A tryptophan, with its broad ring and its hydrogen-bonding NH, is the most distinctive kind of residue on this target, an ATP/GTP-binding protein from Streptomyces. The site holds a pair of them, set in β-strands among alanines, valines and a few charged side chains.

Target sequence: MPMWMRAEPSPSTFGPVSASASAGAVTVTATARVTSVRWDMGDGTTVTCAGPGTRYTPDRGKSMSPDCGHRYTRVSDVGPDERYKGKATSTWTVGWEVPALGDSGTLTETRETPFTVRVVEVQVVNVAP

The starting design is an 87-residue minibinder: QEEEEVAKIRKKAAKEAKKRARESGGVAIAVIVEIRNKNGNLKRRTRFYTFPSSSSGSSVSLTSNLFRSPLPDGITVYIAIIQAKVD

A model of the two together, with the target as the first chain:
Amino acid sequence: MPMWMRAEPSPSTFGPVSASASAGAVTVTATARVTSVRWDMGDGTTVTCAGPGTRYTPDRGKSMSPDCGHRYTRVSDVGPDERYKGKATSTWTVGWEVPALGDSGTLTETRETPFTVRVVEVQVVNVAP
Amino acid sequence: QEEEEVAKIRKKAAKEAKKRARESGGVAIAVIVEIRNKNGNLKRRTRFYTFPSSSSGSSVSLTSNLFRSPLPDGITVYIAIIQAKVD
């Protein structure tokens, strides 16, 4: 069962957000943005996506996501609330530049968001030569 | 409390920038970039730059600016720049 992972993007959720500070003739400009999302799918698989993912629409059918997807190969566990329990970990990167001093740098930080997905059917894929 | 910790770091960097400006007889710049999350985890980079000068003064003046940008999901970015200049 193909799954299309997506984190809805906006400047406040993915960036970019930029700001500057100055002292004398020196200006520091910094830009913060999400540079990757790591998806722990709850089945032992981790998928790292460079962007927010592509929104699924029903006309896509059972196709794989073009940029951020995962195919579950087993139904989720037995029980009334059987779901894979996953999490999405966003990496925020702050890059700064100090042009007058010829310097730059980066810092990163993460944010986790849990999710669940129910898998009730698994498509068998035959590999042809 | 978050702002109190940032104020302490800026104050410490200002003291160091003054020292460096006096030692070089010129200007010292401190750049502080810090990321914090809701769980109290933080990462910080502090850089110091010095520019020797022919200034004859013995006093040191400070200029300090702070930018604070809250991001979604409880992540906050602080950017501080501090200049210490021998007058």

All structures and binding outcomes here are computed, not measured. Each mutant is compared with the parent sequence, meaning the best design so far.

What does Lys43Leu do in the binder's second strand?

Result: The mutant is a poorer predicted binder, and Lys43 stays. The substitution trades a positive charge for a branched hydrocarbon, but neither design can be placed reliably on the target, so contacts cannot explain the difference.

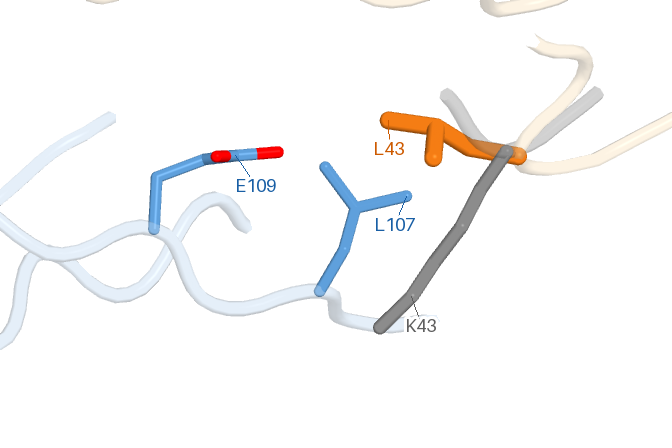
Lys43Leu near target Leu107 and Glu109, with the old binder overlaid on the new pose, the old side chain gray, the new one orange and target residues blue. The close-ups each come from a single predicted structure, whose polar contacts are dashed; the discussion ignores those that don't recur across predictions.

What about Arg45Gln, two positions along the same strand?

Result: Predicted binding is far stronger, and this mutant becomes the parent sequence. The arginine version has no convincing docking arrangement, whereas Gln45 hydrogen-bonds to target Trp96 and the backbone of Thr106 while resting against Leu107. A neutral amide can both donate and accept hydrogen bonds, which probably suits this spot better than a long, positively charged arginine.

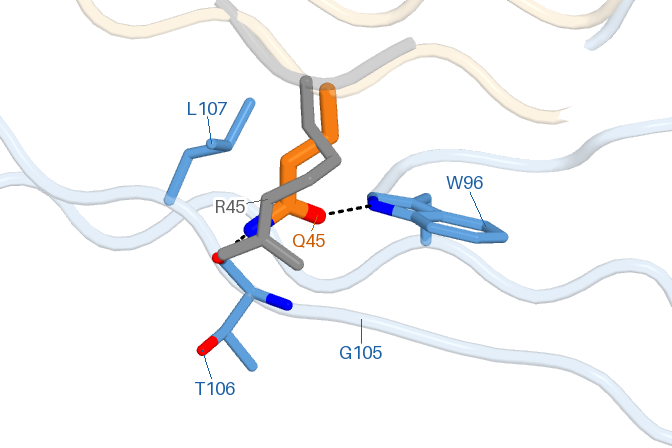
Arg45Gln with target Trp96, Gly105, Thr106 and Leu107.

How does a shorter amide fare there, with Gln45Asn?

Result: The modelled interface deteriorates. Asparagine still touches target Trp96, but it loses both hydrogen bonds and the contact with Leu107. With one methylene fewer, the amide apparently cannot reach its partners.

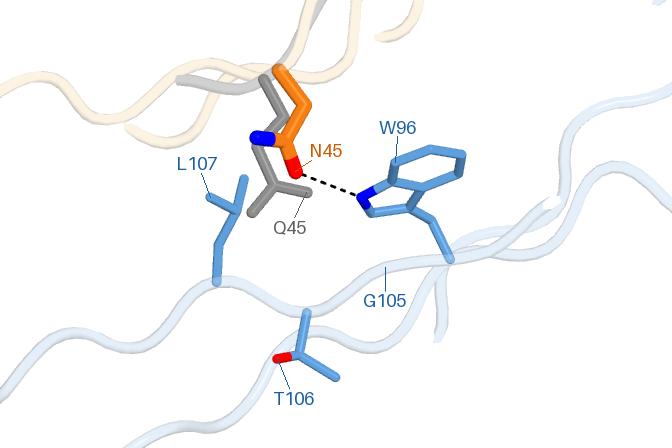
Gln45Asn beside target Trp96, Gly105, Thr106 and Leu107.

And Gln45Glu, which keeps the length and adds a charge?

Result: The substitution is predicted to be deleterious, so Gln45 remains. Glutamate lies against target Trp96 and Leu107 without either hydrogen bond, and binder Ile81 loses contact with target Val28. Taken with asparagine, this suggests that the position needs both glutamine's reach and its neutral amide.

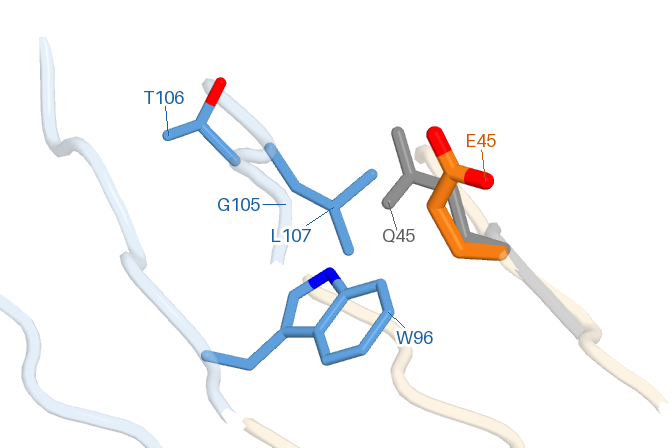
Gln45Glu beside target Trp96, Gly105, Thr106 and Leu107.

What happens when Glu34Ile, Arg44Val and Ile75Arg alter the first, second and fourth strands together?

Result: Predicted binding is far weaker, and all three are dropped. In the parent sequence, Glu34 has no consistent partner, Arg44 grazes target Leu107, and Ile75 sits against target Trp92 and Glu109. The mutant has no reliable placement at all. Losing a hydrophobic side chain beside the tryptophan is a plausible cause, but the three effects cannot be separated.

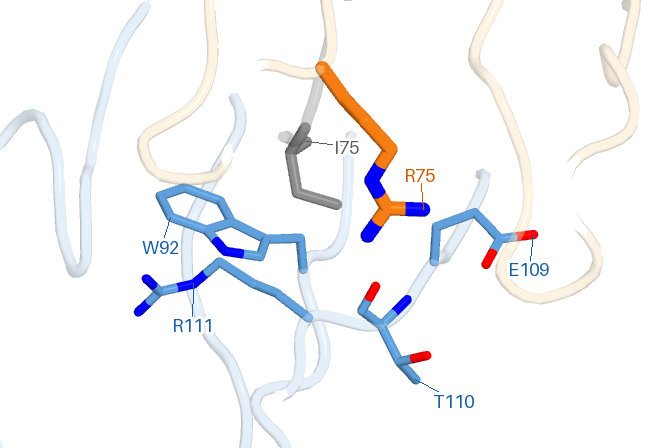
Ile75Arg, with the mutant overlaid on the earlier pose, near target Trp92, Glu109, Thr110 and Arg111.

How does the third strand respond to Ser69Ile?

Result: The modelled interface improves, and Ile69 joins the parent sequence. Serine makes no lasting contact, while isoleucine meets target Val17 and Ala19, probably covering a nonpolar patch that a small hydroxyl group leaves open. Other contacts shift too. Binder Leu71 moves from target Val17 to Ala32, and binder Pro72 gains target Arg111, while binder Ile35 and Ile75 let go of target Val94 and Trp92, respectively.

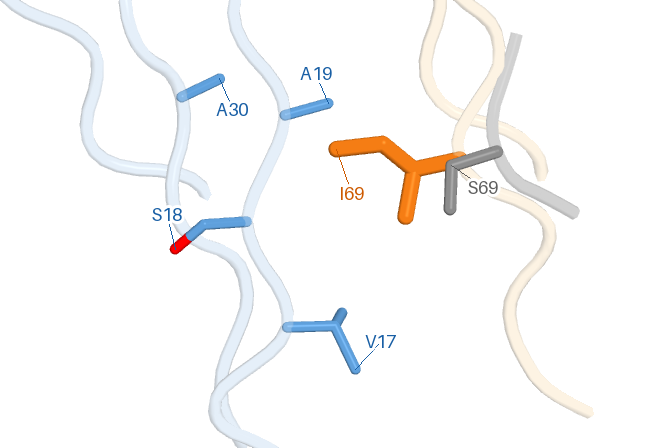
Ser69Ile with target Val17, Ser18, Ala19 and Ala30.

What comes of combining Thr63Lys and Phe67Ala in the third strand with Ile81Ala in the fourth?

Result: The mutant is a better predicted binder, and all three substitutions are carried forward. Lys63 brushes target Ala23, as threonine did, and also Gly24. Ala67 only skims the target stretch from Ala19 to Ala21 where phenylalanine lay. Ala81 keeps target Ala21, Ser22 and Ala23 but gives up Val26 and Val28. Meanwhile, binder Ile69 gains target Ala30, and binder Ile79 loses target Ala19.

Smaller side chains may let the strands settle more comfortably together, although the contacts do not clearly explain the gain and no single substitution can take the credit.

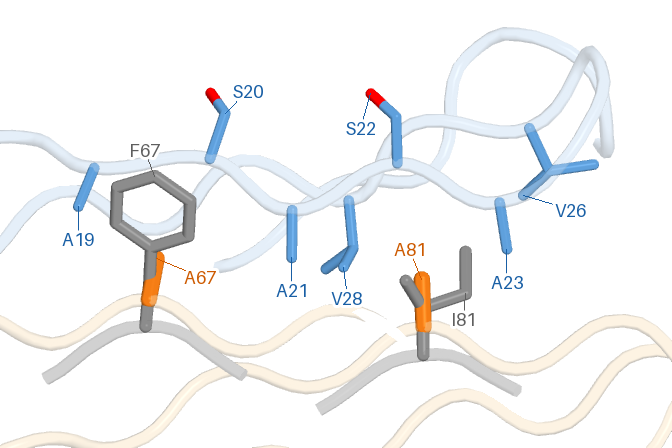
Ile81Ala and Phe67Ala with target Ala19 through Ala23, Val26 and Val28.

Does an aromatic ring at binder position 63, through Lys63Tyr, change anything?

Result: It is predicted to be neutral, and lysine stays. Tyrosine leans on target Ala23, where lysine only brushes Ala23 and Gly24, but the firmer contact brings no evident advantage.

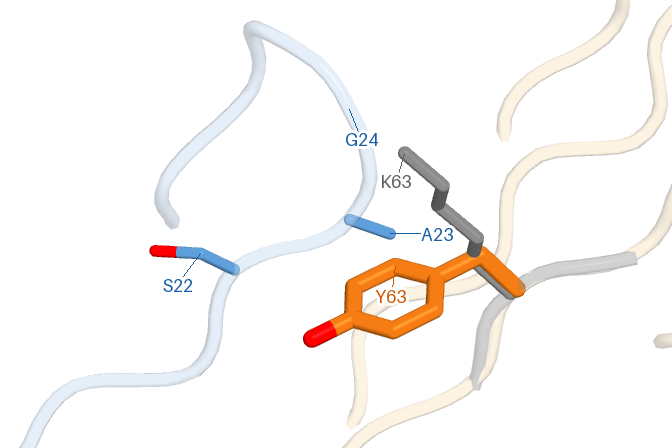
Lys63Tyr near target Ser22, Ala23 and Gly24.

What is the effect of Ala17Val in the binder's first helix?

Result: Predicted binding is about the same, and the substitution is not kept. Neither residue has a persistent contact with the target, which probably explains why the added bulk matters so little.

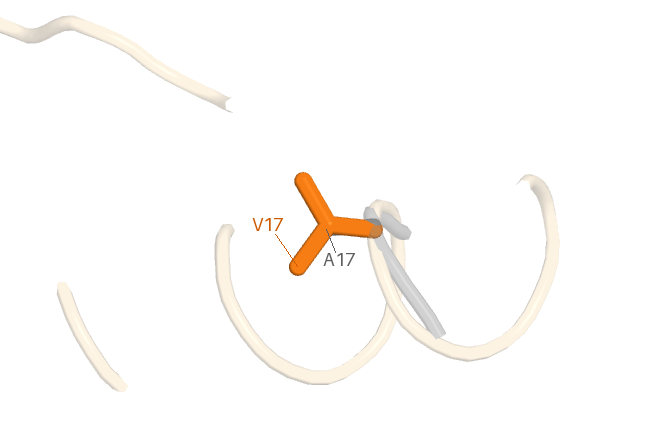
Ala17Val in the binder, with no target residue close enough to be drawn.

How does Asn65Tyr play out in the third strand?

Result: The modelled interface neither improves nor deteriorates, so Asn65 remains. Its hydrogen bond to the backbone of target Ser22 gives way to tyrosine packing against Ser22 and Ala23. Binder Ile29 gains target Ala23, and binder Tyr49 and Phe51 gain target Val26. In exchange, binder Val31, Asn37 and Ile69 lose their links to target Val98, Glu109 and Ala30, respectively. The gains and losses may simply cancel.

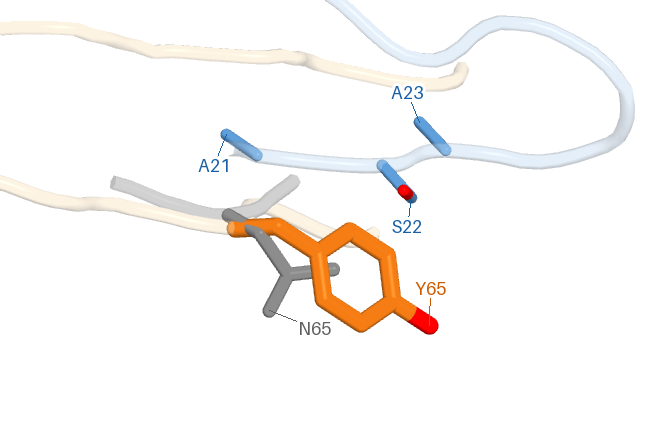
Asn65Tyr with target Ala21, Ser22 and Ala23.

What does the smaller, more polar side chain of Ile79Thr do in the fourth strand?

Result: The mutant is a comparable predicted binder, and the parent sequence stands. Isoleucine presses against target Val28 and Ala30, whereas threonine lightly touches these and Ala19 through Ala21. The salt bridge from binder Arg47 to target Asp103 also disappears. The contacts do not explain why this loosening is tolerated.

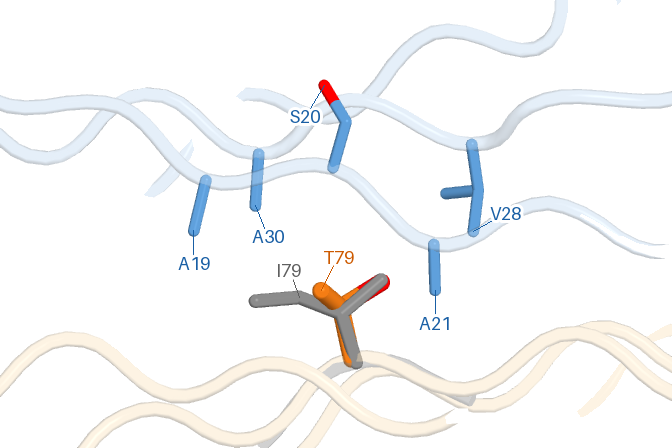
Ile79Thr among target Ala19, Ser20, Ala21, Val28 and Ala30.

And Gln83Thr, farther along that strand?

Result: The substitution is predicted to be neutral and is left behind. Threonine keeps glutamine's contact with target Ala23 and adds a hydrogen bond to its backbone. Binder Ile29 gains target Leu101, while binder Ala81 loses target Ala23. The new hydrogen bond may do little more than replace one to water.

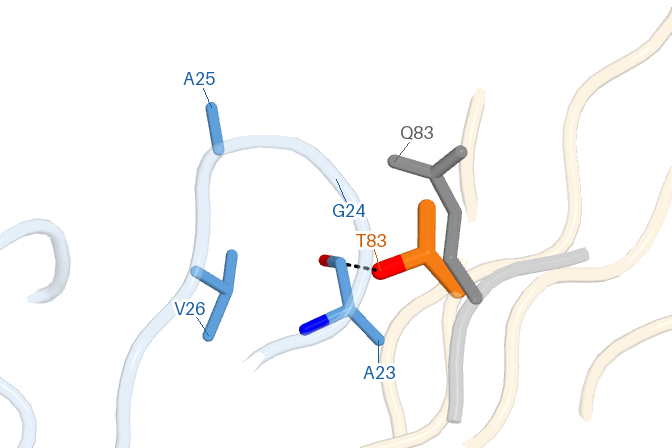
Gln83Thr near target Ala23, Gly24, Ala25 and Val26.

What follows from Arg47Met in the second strand, Ile69Asn in the third and Asp73Ile in a loop?

Result: Together they are predicted to destabilize the complex greatly, and none is kept. Met47 retains contact with target Trp96 but cannot form arginine's salt bridge to Asp103. Asn69 merely grazes target Val17 through Ala19 and no longer reaches Ala30. Ile73 touches target Thr13 and Arg111, with a backbone hydrogen bond to Arg111 in place of the salt bridge.

Elsewhere, binder Ile35 and Asn37 gain contacts, while binder Val31, Leu71 and Pro72 lose some. Removing charge pairs while putting an amide on a nonpolar patch is a likely explanation, though each substitution's share is unknown.

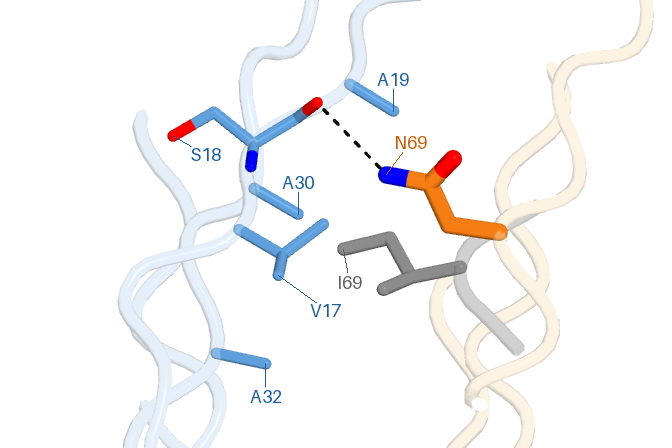
Ile69Asn with target Val17, Ser18, Ala19, Ala30 and Ala32.

Does the extra carbon of Val33Ile matter in the first strand?

Result: Predicted binding is essentially unchanged, and valine stays. Both side chains nestle against target Trp96 and Leu107, and isoleucine also reaches Val28. Valine seems to fill this hydrophobic space well enough already.

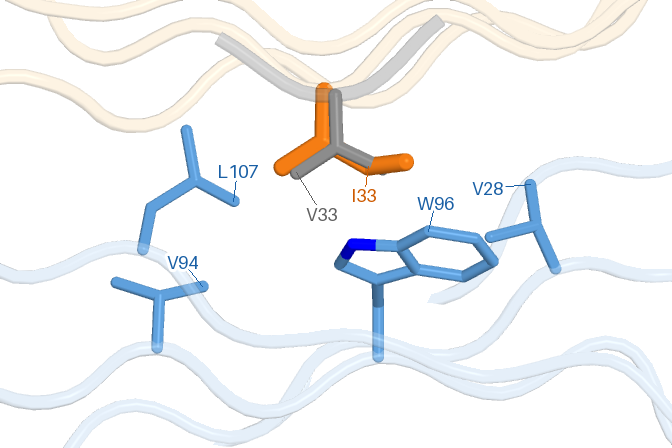
Val33Ile among target Val28, Val94, Trp96 and Leu107.

What about a more flexible side chain in the fourth strand, with Ile82Met?

Result: The modelled interface holds level, and Ile82 is retained. Either residue makes only glancing contact with target Ala23, suggesting a peripheral position. Binder Ile79 gains target Ala21, while binder Ala81 loses target Ala23 and binder Asn37 loses its hydrogen bond to target Glu109.

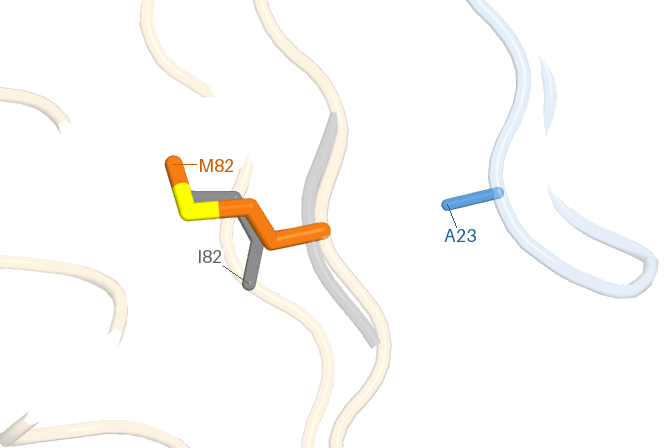
Ile82Met beside target Ala23.

How does Lys63Leu, which removes a charge from the third strand, compare?

Result: It is predicted to be neutral, leaving the parent sequence as it is. Leucine skims target Ala23 and Gly24 just as lysine does. Since lysine, tyrosine and leucine all fare alike, this position appears permissive.

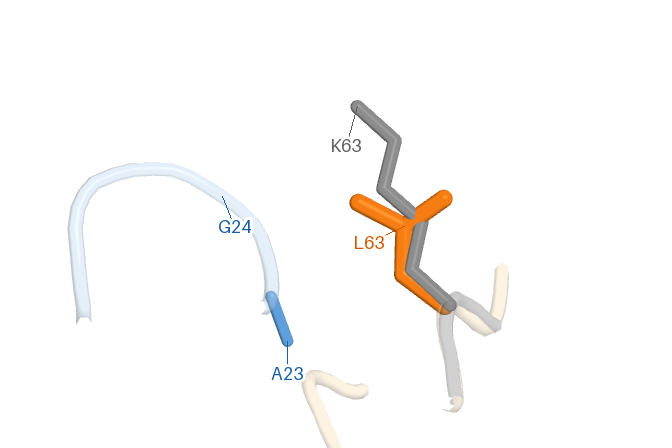
Lys63Leu near target Ala23 and Gly24.

What does Asn37Phe do in the first strand?

Result: The mutant is a poorer predicted binder, so Asn37 stays. Its hydrogen bond to target Glu109 is replaced by simple contact with a ring, probably a poor partner for a carboxylate. Binder Ile35 and Ile75 also lose target Leu107 and Glu109, respectively, and the salt bridge from binder Arg47 to target Asp103 breaks. Neutral mutants can lack the same hydrogen bond, so the ring's bulk and the wider disturbance may matter more.

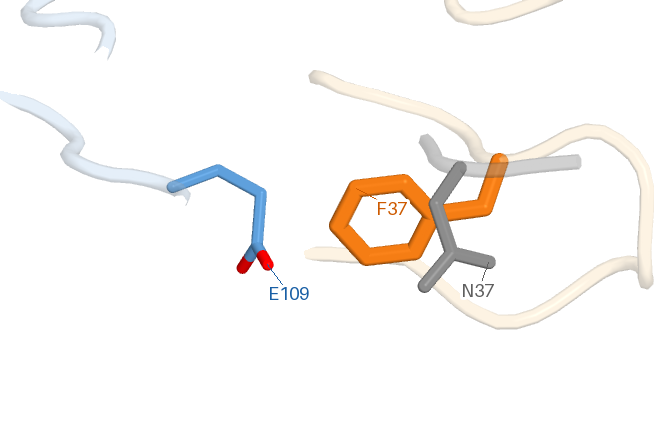
Asn37Phe beside target Glu109.

The best design of the series carries Arg45Gln, Thr63Lys, Phe67Ala, Ser69Ile and Ile81Ala. It is a far better predicted binder than the start, and its interface is modelled with confidence.

Its sequence is: QEEEEVAKIRKKAAKEAKKRARESGGVAIAVIVEIRNKNGNLKRQTRFYTFPSSSSGSSVSLKSNLARIPLPDGITVYIAAIQAKVD

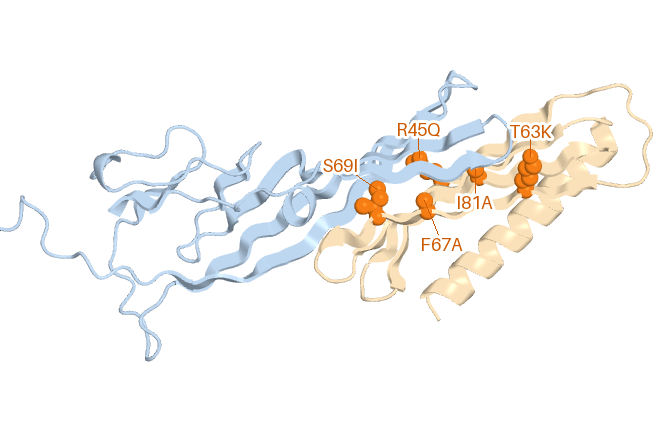
The whole final complex, with the target pale blue, the binder pale orange and side chains that differ from the start as orange spheres.

So what does this target want? The predictions favor a β-sheet with a hydrophobic face and well-placed polar partners. The clearest preference is for glutamine at binder position 45, where it reaches target Trp96 and the Thr106 backbone. Next comes a hydrophobic side chain such as isoleucine at binder position 69, over target Val17 and Ala19. Binder Val31, Val33, Ile35, Leu71, Val77 and Ile79 supply much of the remaining nonpolar surface. Alanines at binder positions 67 and 81 appear to suit the target's run of small residues, though they are tested only together and alongside Lys63.

Around that face, the favored model pairs binder Arg47 with target Asp103, binder Asp73 with target Arg111, and binder Lys43 and Asn37 with target Glu109. The single substitutions tried at binder positions 17, 33, 63, 65, 79, 82 and 83 make little difference. The predictions argue against arginine, asparagine or glutamate at 45, phenylalanine at 37 and, less certainly, leucine at 43. They also disfavor combinations that make Ile69 or Ile75 polar while turning charged binder residues hydrophobic.